Interviewer: The target is a response regulator from Bacteroidota, possibly just one domain: MMELRSRKILVVDDEPDIVEILTYNLEKENFTVFKAYSGEECITSAIDNNPDMIILDIRMPGMTGIEACRTLRLNKTFENTPILFLTADSDEYTTMNAFDAGGSHFITKPIKPSILVSIIKELTKKEIG

The starting design is a 77-residue minibinder: MARRRRRRRMTREQRRLLFIIQQRMQKFLQRKDSLTEEGRKKIVKFFRLFSEIMRLAATDYDDDEFDRLLREILSLA

Predicted complex (target, then binder):
Amino acid sequence: MMELRSRKILVVDDEPDIVEILTYNLEKENFTVFKAYSGEECITSAIDNNPDMIILDIRMPGMTGIEACRTLRLNKTFENTPILFLTADSDEYTTMNAFDAGGSHFITKPIKPSILVSIIKELTKKEIG
Amino acid sequence: MARRRRRRRMTREQRRLLFIIQQRMQKFLQRKDSLTEEGRKKIVKFFRLFSEIMRLAATDYDDDEFDRLLREILSLA
């Protein structure tokens, strides 16, 4: 029997309603969700919970999502953790800076929850060797 | 002696092309076609290929393989 464990997603946005909506849709699909409301909390929660993937907004007071991502990438634990920016920003400069900071993917809000879940499932999938 | 760029950075033209590809997929995500089984398969393949491109871009990558992936992902959007 294969061991089953829920994939851990850290959701980061300074808007609590956004965190709540994402949490609802992910938990419905059997993800374990951790919540953070700032860039600083993102880093603390990532260390505490070792998520399989981080969903991260860019525009937050204080430490931005790009700064949080850059900081996480300095930690070898999170060197290869998928970091998906889910944000209202869509300009080329912001998009490419997010990738330069070590972001794995970039999705512009809004997005249909069913589509987002499909993307997250693919990005957290592990191949059985 | 050729100077080797550590953790190779994409050229300005490659970055612009990648941004265009990204924008096309963002537009597709908003269409009703994205909700069909075929649309979902396209989205999953897009994000899989995009992950490969980003991993490759962080290496001393082979231009032919990079170009192949760019062409393949562009054809999806």

How does it sit?

Designer: Structures and binding effects here are all computed, not measured. The binder's first helix lays Arg15 and Phe19 against the target's Asp91–Asp100 stretch, while its Gln22 and Gln26 hydrogen-bond to the backbone of a target strand at Phe106 and Thr108. Its loop residue Leu35 meets target Lys112 and Ile115. Its second helix covers target Phe99, His105, Ile107 and Ile119, largely with hydrophobic side chains.

Interviewer: How does F50E bind compared with the start?

Designer: About equally, by prediction. Like the ring it replaces, the glutamate lies against target Phe99 and His105, and it adds a hydrogen bond to His105. Binder Gln22 loses its bond to the strand, perhaps offsetting that. The start remains the working design.

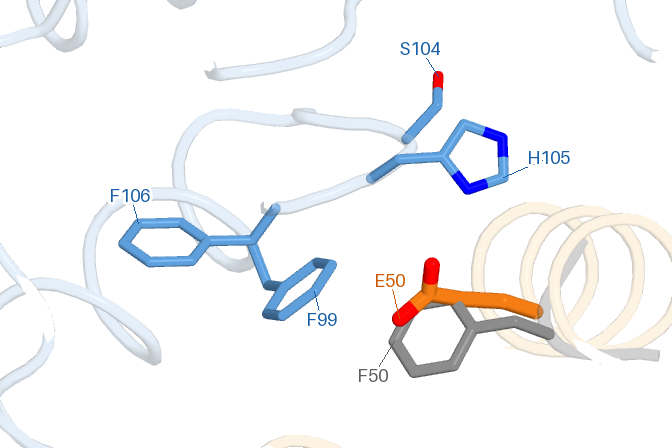
F50E near target Phe99 and His105, with the old side chain gray, the new one orange and target residues blue. Dashes in these pictures mark polar contacts in a single prediction; the discussion ignores those that don't recur across predictions.

Interviewer: Which binds more tightly, F19R+L35H or the working design?

Designer: The working design, as modelled. Arg19 forms a salt bridge with target Glu92 but gives up the ring's contacts with Asp91 and Thr95, while His35 loses target Ile115. Reduced hydrophobic coverage at either position could be responsible.

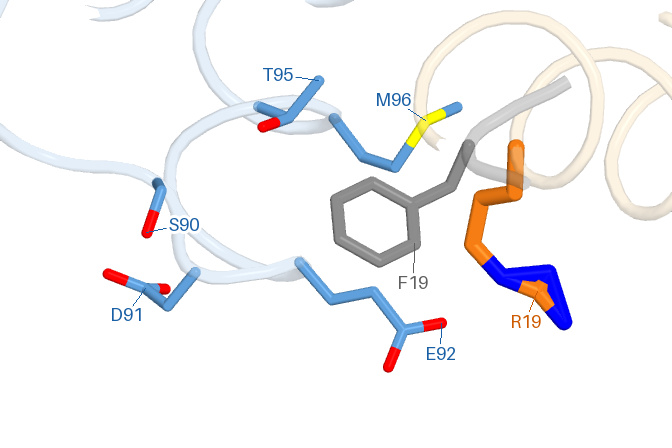
F19R beside target Glu92, Thr95 and Met96.

Interviewer: What does L29D+F47A+M54V do to binding?

Designer: Predicted binding becomes much weaker. Ala47 keeps target Ile119 but no longer reaches His105 or Ile107, and Val54 leaves Phe99. Asp29 gains a backbone hydrogen bond to target Lys112, yet binder Gln26 loses its bonds to the strand backbone. Stripping hydrophobic bulk probably hurts, though no single mutation can be blamed.

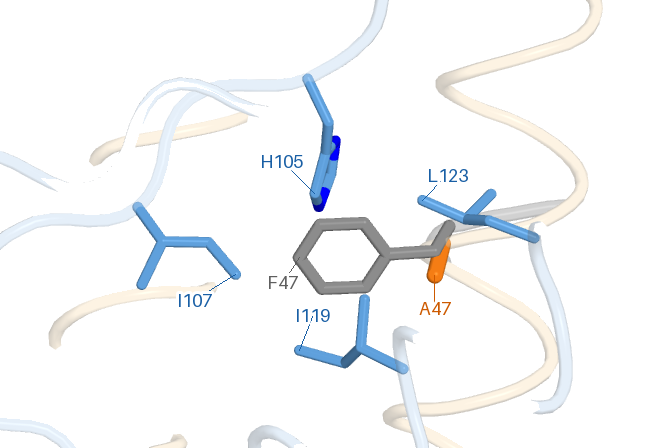
F47A with target His105, Ile107, Ile119 and Leu123.

Interviewer: Q22N makes a better binder. Agree or disagree?

Designer: Agree, it is predicted to bind better, and it becomes the working design. Asparagine keeps the hydrogen bond to target Phe106's backbone with less contact against that residue. One carbon shorter, it may make the same bond with less flexibility to surrender.

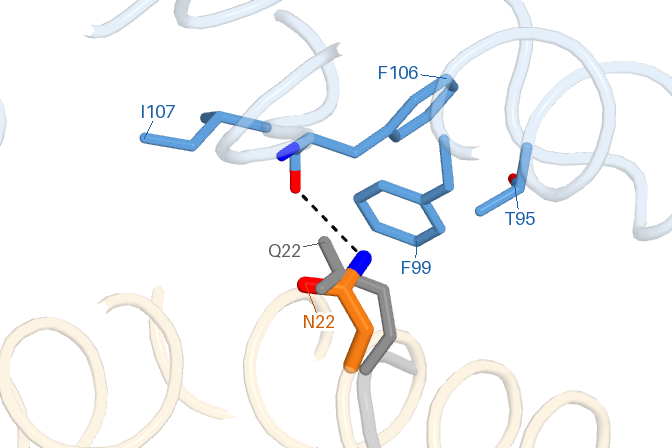
Q22N near target Phe99 and Phe106.

Interviewer: Is the effect of Q26F+M54W on affinity positive, negative or null?

Designer: Strongly negative in the prediction. The complex cannot be placed reliably, so the new contacts are unknown. Phenylalanine's side chain cannot replace Gln26's hydrogen bonds to the target strand, and tryptophan may be too bulky beside target Phe99.

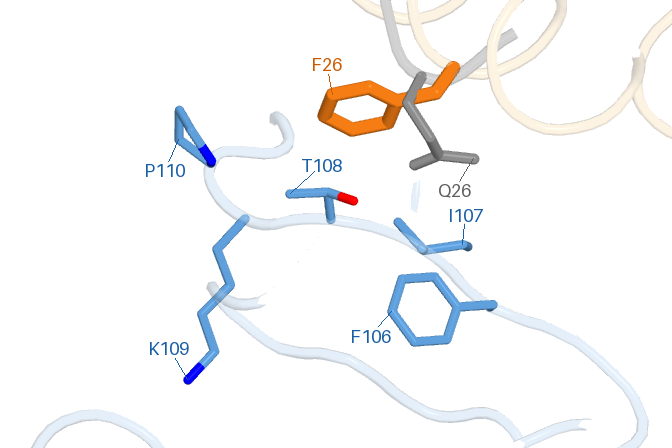
Q26F by target Phe106, Ile107 and Thr108.

Interviewer: Describe how R15E+L35E binds.

Designer: Much as the working design is predicted to, so it isn't kept. Glu15 turns a salt bridge with target Asp100 into a meeting of like charges. Glu35 gains a salt bridge with target Lys112 and loses Ile115. The effects may cancel, or both may be small.

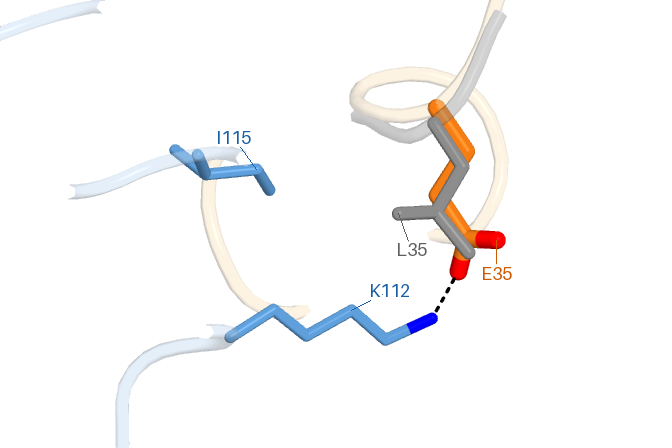
L35E beside target Lys112 and Ile115.

Interviewer: Which is tighter, F19Y or the working design?

Designer: Neither; their predictions look equivalent, and Phe19 stays. Tyrosine keeps the ring against target Asp91, Glu92, Thr95 and Met96, and adds a hydrogen bond to Ser90's backbone. That bond may merely replace one to water.

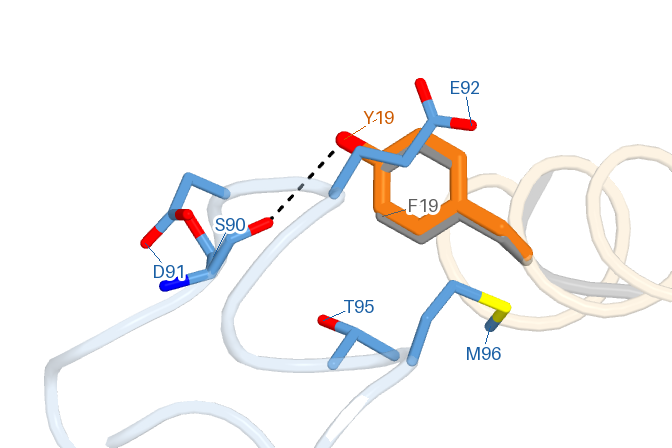
F19Y with target Ser90, Asp91, Glu92, Thr95 and Met96.

Interviewer: What follows from Q26N+V44F?

Designer: Modelled binding strengthens, and both mutations are carried forward. Asn26 keeps the bonds to the target backbone at Phe106 and Thr108, and adds a further hydrogen bond and closer contact with Thr108. Phe44 covers target Ser118 as well as the Glu122 that valine reached. Either could supply the gain.

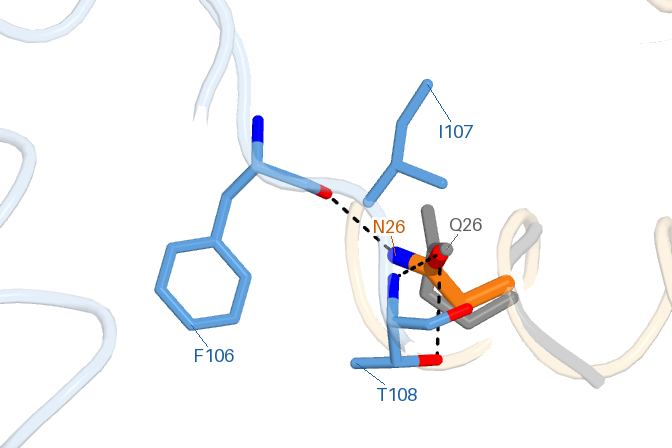
Q26N against target Phe106, Ile107 and Thr108.

Interviewer: Would you agree that Q23K+I43Y binds better?

Designer: No, it is predicted to be about equal, and is set aside. Position 23 goes from grazing target Ser90 to no lasting contact. Tyr43 keeps target Ile119, adds Ile115 and hydrogen-bonds to Ser118, but binder Leu29 loses Ile119 and Phe19 loses Met96. It looks like an even trade.

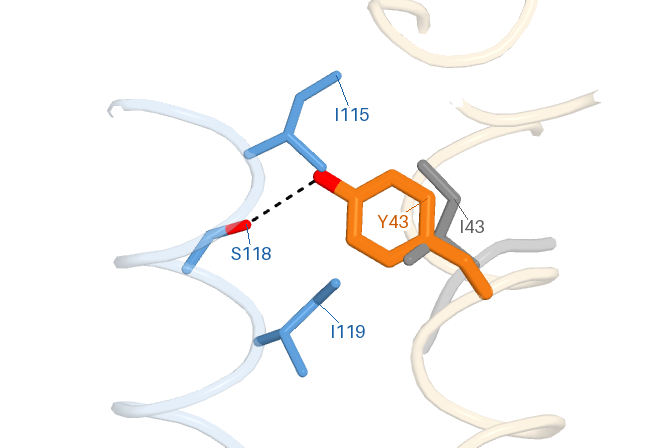
I43Y near target Ile115, Ser118 and Ile119.

Interviewer: Which way does L18A+L35E+I43V move affinity?

Designer: Down, by prediction. Glu35 makes its salt bridge to target Lys112, and Val43 still meets Ile119. Leu18 only brushed target Met96 and Phe99, and alanine brushes just Phe99. Binder Phe19 also loses Met96. The smaller side chains may leave a looser fit.

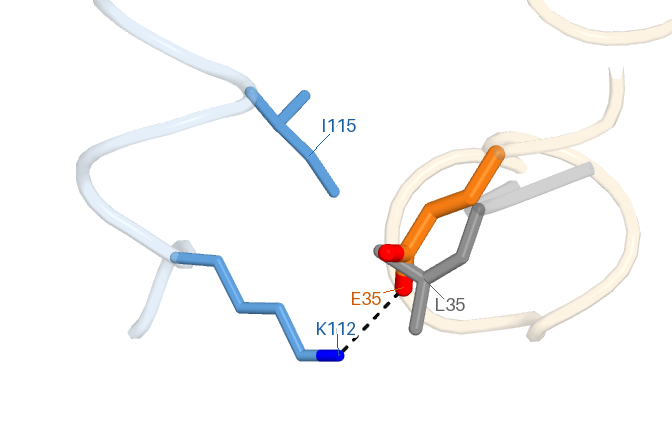
L35E with target Lys112 and Ile115.

Interviewer: How does Q23R+L35E+A77V compare?

Designer: It is expected to bind more tightly and becomes the working design. Neither Arg23 nor Val77 holds a lasting target contact. Glu35 trades target Ile115 for the Lys112 salt bridge, and binder Arg40 regains a hydrogen bond to Ser118. The charge pairing is a plausible contributor, but earlier variants carrying L35E didn't improve, so its share is uncertain.

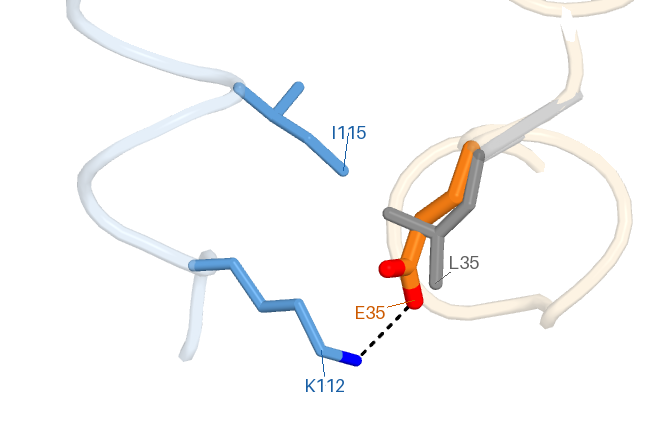
L35E next to target Lys112 and Ile115.

Interviewer: Between M1Q+L18A+I43V and the working design, which binds more tightly?

Designer: The working design, by a wide computed margin. Position 1 loses only a glancing touch on target Lys76. Val43 keeps target Ile119, but Ala18 hardly reaches Phe99, where Leu18 now rests, and binder Asn26 loses its extra bond to Thr108. Both variants containing L18A+I43V fare worse, suggesting that bulk matters at one or both positions.

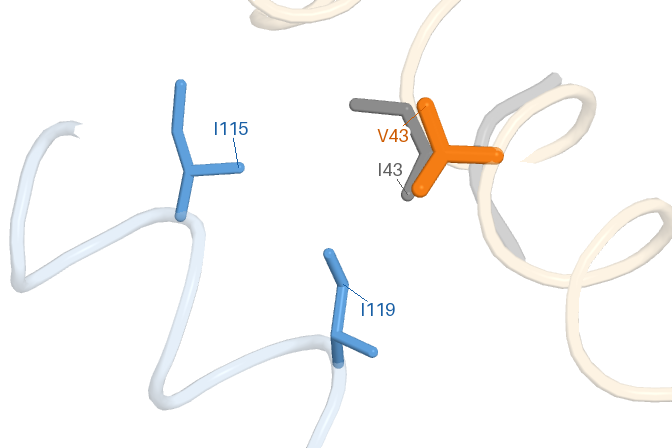
I43V by target Ile115 and Ile119.

Interviewer: What is the consequence of R15L+F19L+M54Q?

Designer: Much weaker predicted binding. Leu15 exchanges the salt bridge to target Asp100 for contact with it and Phe99, while binder Arg9 takes over the bridge. Leu19 loses target Asp91. Gln54 leaves target Phe99 for Ser104 and a hydrogen bond to Gly103's backbone. Losing the ring or the methionine's hydrophobic contact could explain the drop.

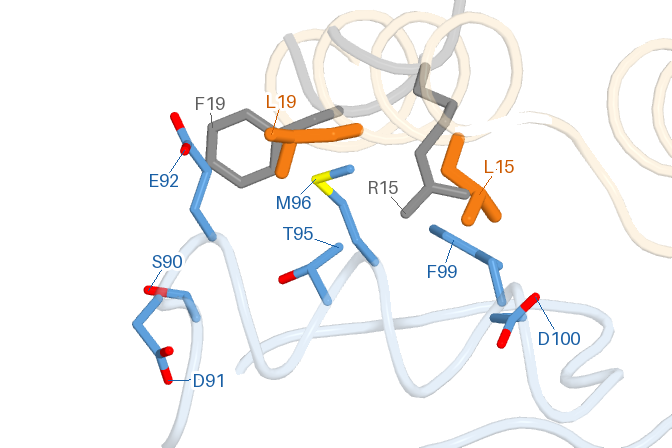
F19L and R15L along target Glu92, Met96, Phe99 and Asp100.

Interviewer: Suppose I claim M1Q+R4F is a better binder.

Designer: I'd disagree; it is modelled as about equal and isn't adopted. The faint touch on target Lys76 goes, and position 4 has no persistent target contact as either arginine or phenylalanine.

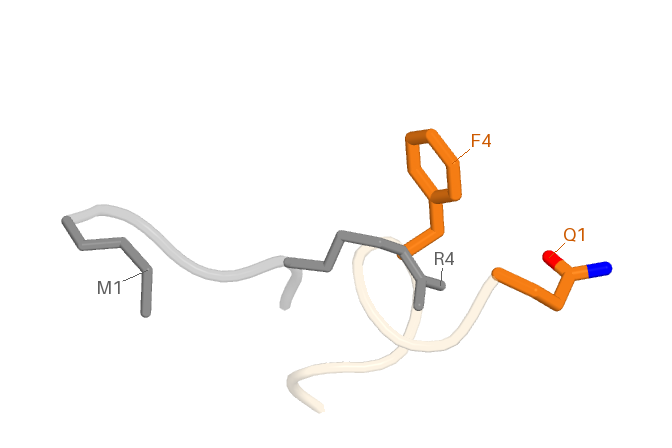
M1Q+R4F, with the old binder overlaid on the new pose and no target residue close enough to draw.

Interviewer: Is R4F alone positive, negative or null?

Designer: Null, as computed, so Arg4 stays. Neither side chain settles against the target. Together with the previous variant, this suggests M1Q is harmless too, pointing to L18A+I43V for the earlier drop.

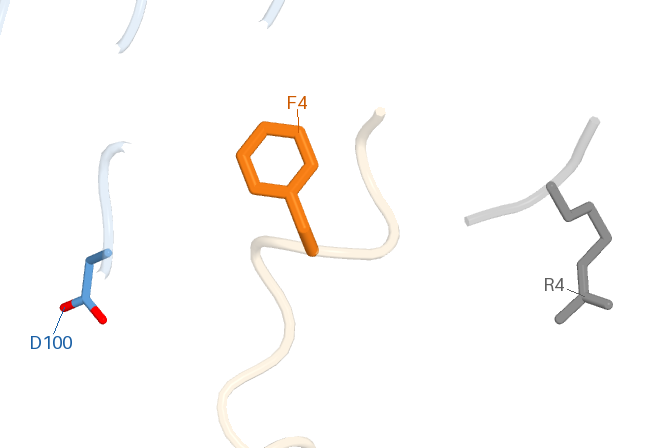
R4F and target Asp100, with the old binder overlaid on the new pose.

Interviewer: How does M1Q+R15L bind?

Designer: About like the working design, by prediction, and it isn't kept. Gln1 stays off the target. Leu15 lies on target Met96, Phe99 and Asp100, and binder Arg9 again supplies the salt bridge. R15L therefore seems tolerable, which implicates F19L, M54Q or their combination in the earlier triple mutant.

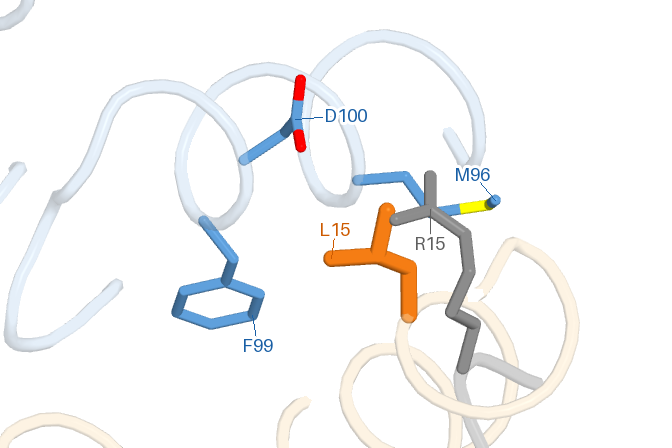
R15L against target Met96, Phe99 and Asp100.

Interviewer: Which is tighter, F44Y+F50Y or the working design?

Designer: The working design is predicted to be far tighter. Tyr44 still meets target Ser118 and Glu122, and Tyr50 still meets Phe99 and His105, so those contacts don't explain it. Elsewhere, binder Leu18 loses Phe99, Phe19 loses Met96 and Asn26 loses its extra Thr108 bond. The hydroxyls may shift the fit, but polarity alone is a doubtful explanation at position 50, which earlier tolerated glutamate.

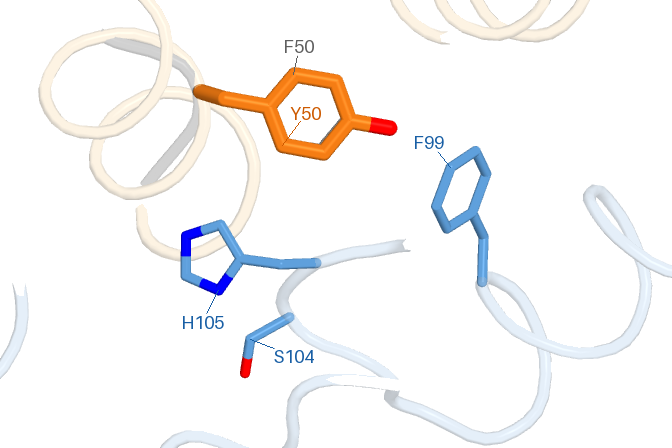
F50Y near target Phe99, Ser104 and His105.

Interviewer: What does N22D do?

Designer: It weakens predicted binding, so Asn22 stays. Aspartate loses the hydrogen bond to target Phe106's backbone and rests against Phe99. It is nearly the same shape as asparagine but has no amide hydrogen to donate, which probably explains the loss.

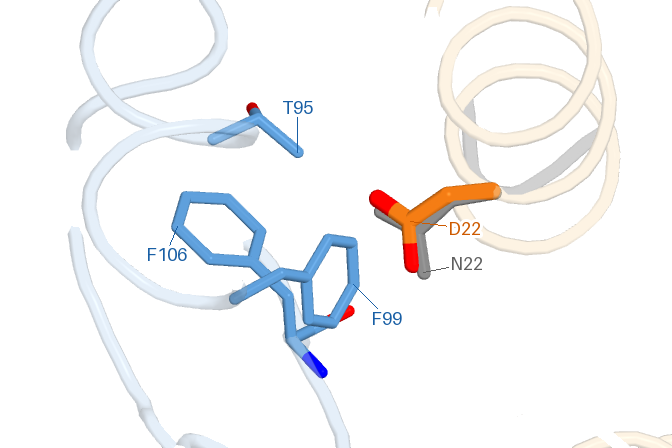
N22D beside target Thr95, Phe99 and Phe106.

Interviewer: Which design comes out best overall?

Designer: The one carrying Q22N+Q23R+Q26N+L35E+V44F+A77V, predicted to bind far better than the start, with a confidently modelled interface: MARRRRRRRMTREQRRLLFIINRRMNKFLQRKDSETEEGRKKIFKFFRLFSEIMRLAATDYDDDEFDRLLREILSLV

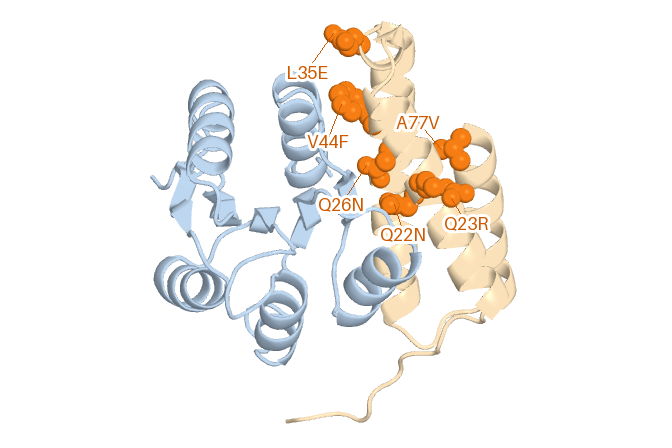
The final complex, with the target pale blue, the binder pale orange and side chains that differ from the start as orange spheres.

Interviewer: So what does this target want from a binder?

Designer: The predictions favor short amides at binder positions 22 and 26, hydrogen-bonding to the target strand at Phe106 and Thr108, though only position 22's gain is isolated. Around them, they favor hydrophobic bulk: Leu18 and Met54 on target Phe99, an aromatic at 19 over Asp91 to Met96, Ile43 and Phe47 on Ile119, and Phe44 across Ser118 and Glu122. Binder Glu35 pairing with target Lys112 fits the best design, without being clearly responsible for a gain. The binder's N-terminus and position 15 look forgiving.

They argue against aspartate at 22 and, from combined mutations only, against shrinking the hydrophobic side chains, putting large rings at 26 and 54, or using tyrosine at both 44 and 50. An extra hydrogen bond or salt bridge does not by itself ensure better predicted binding.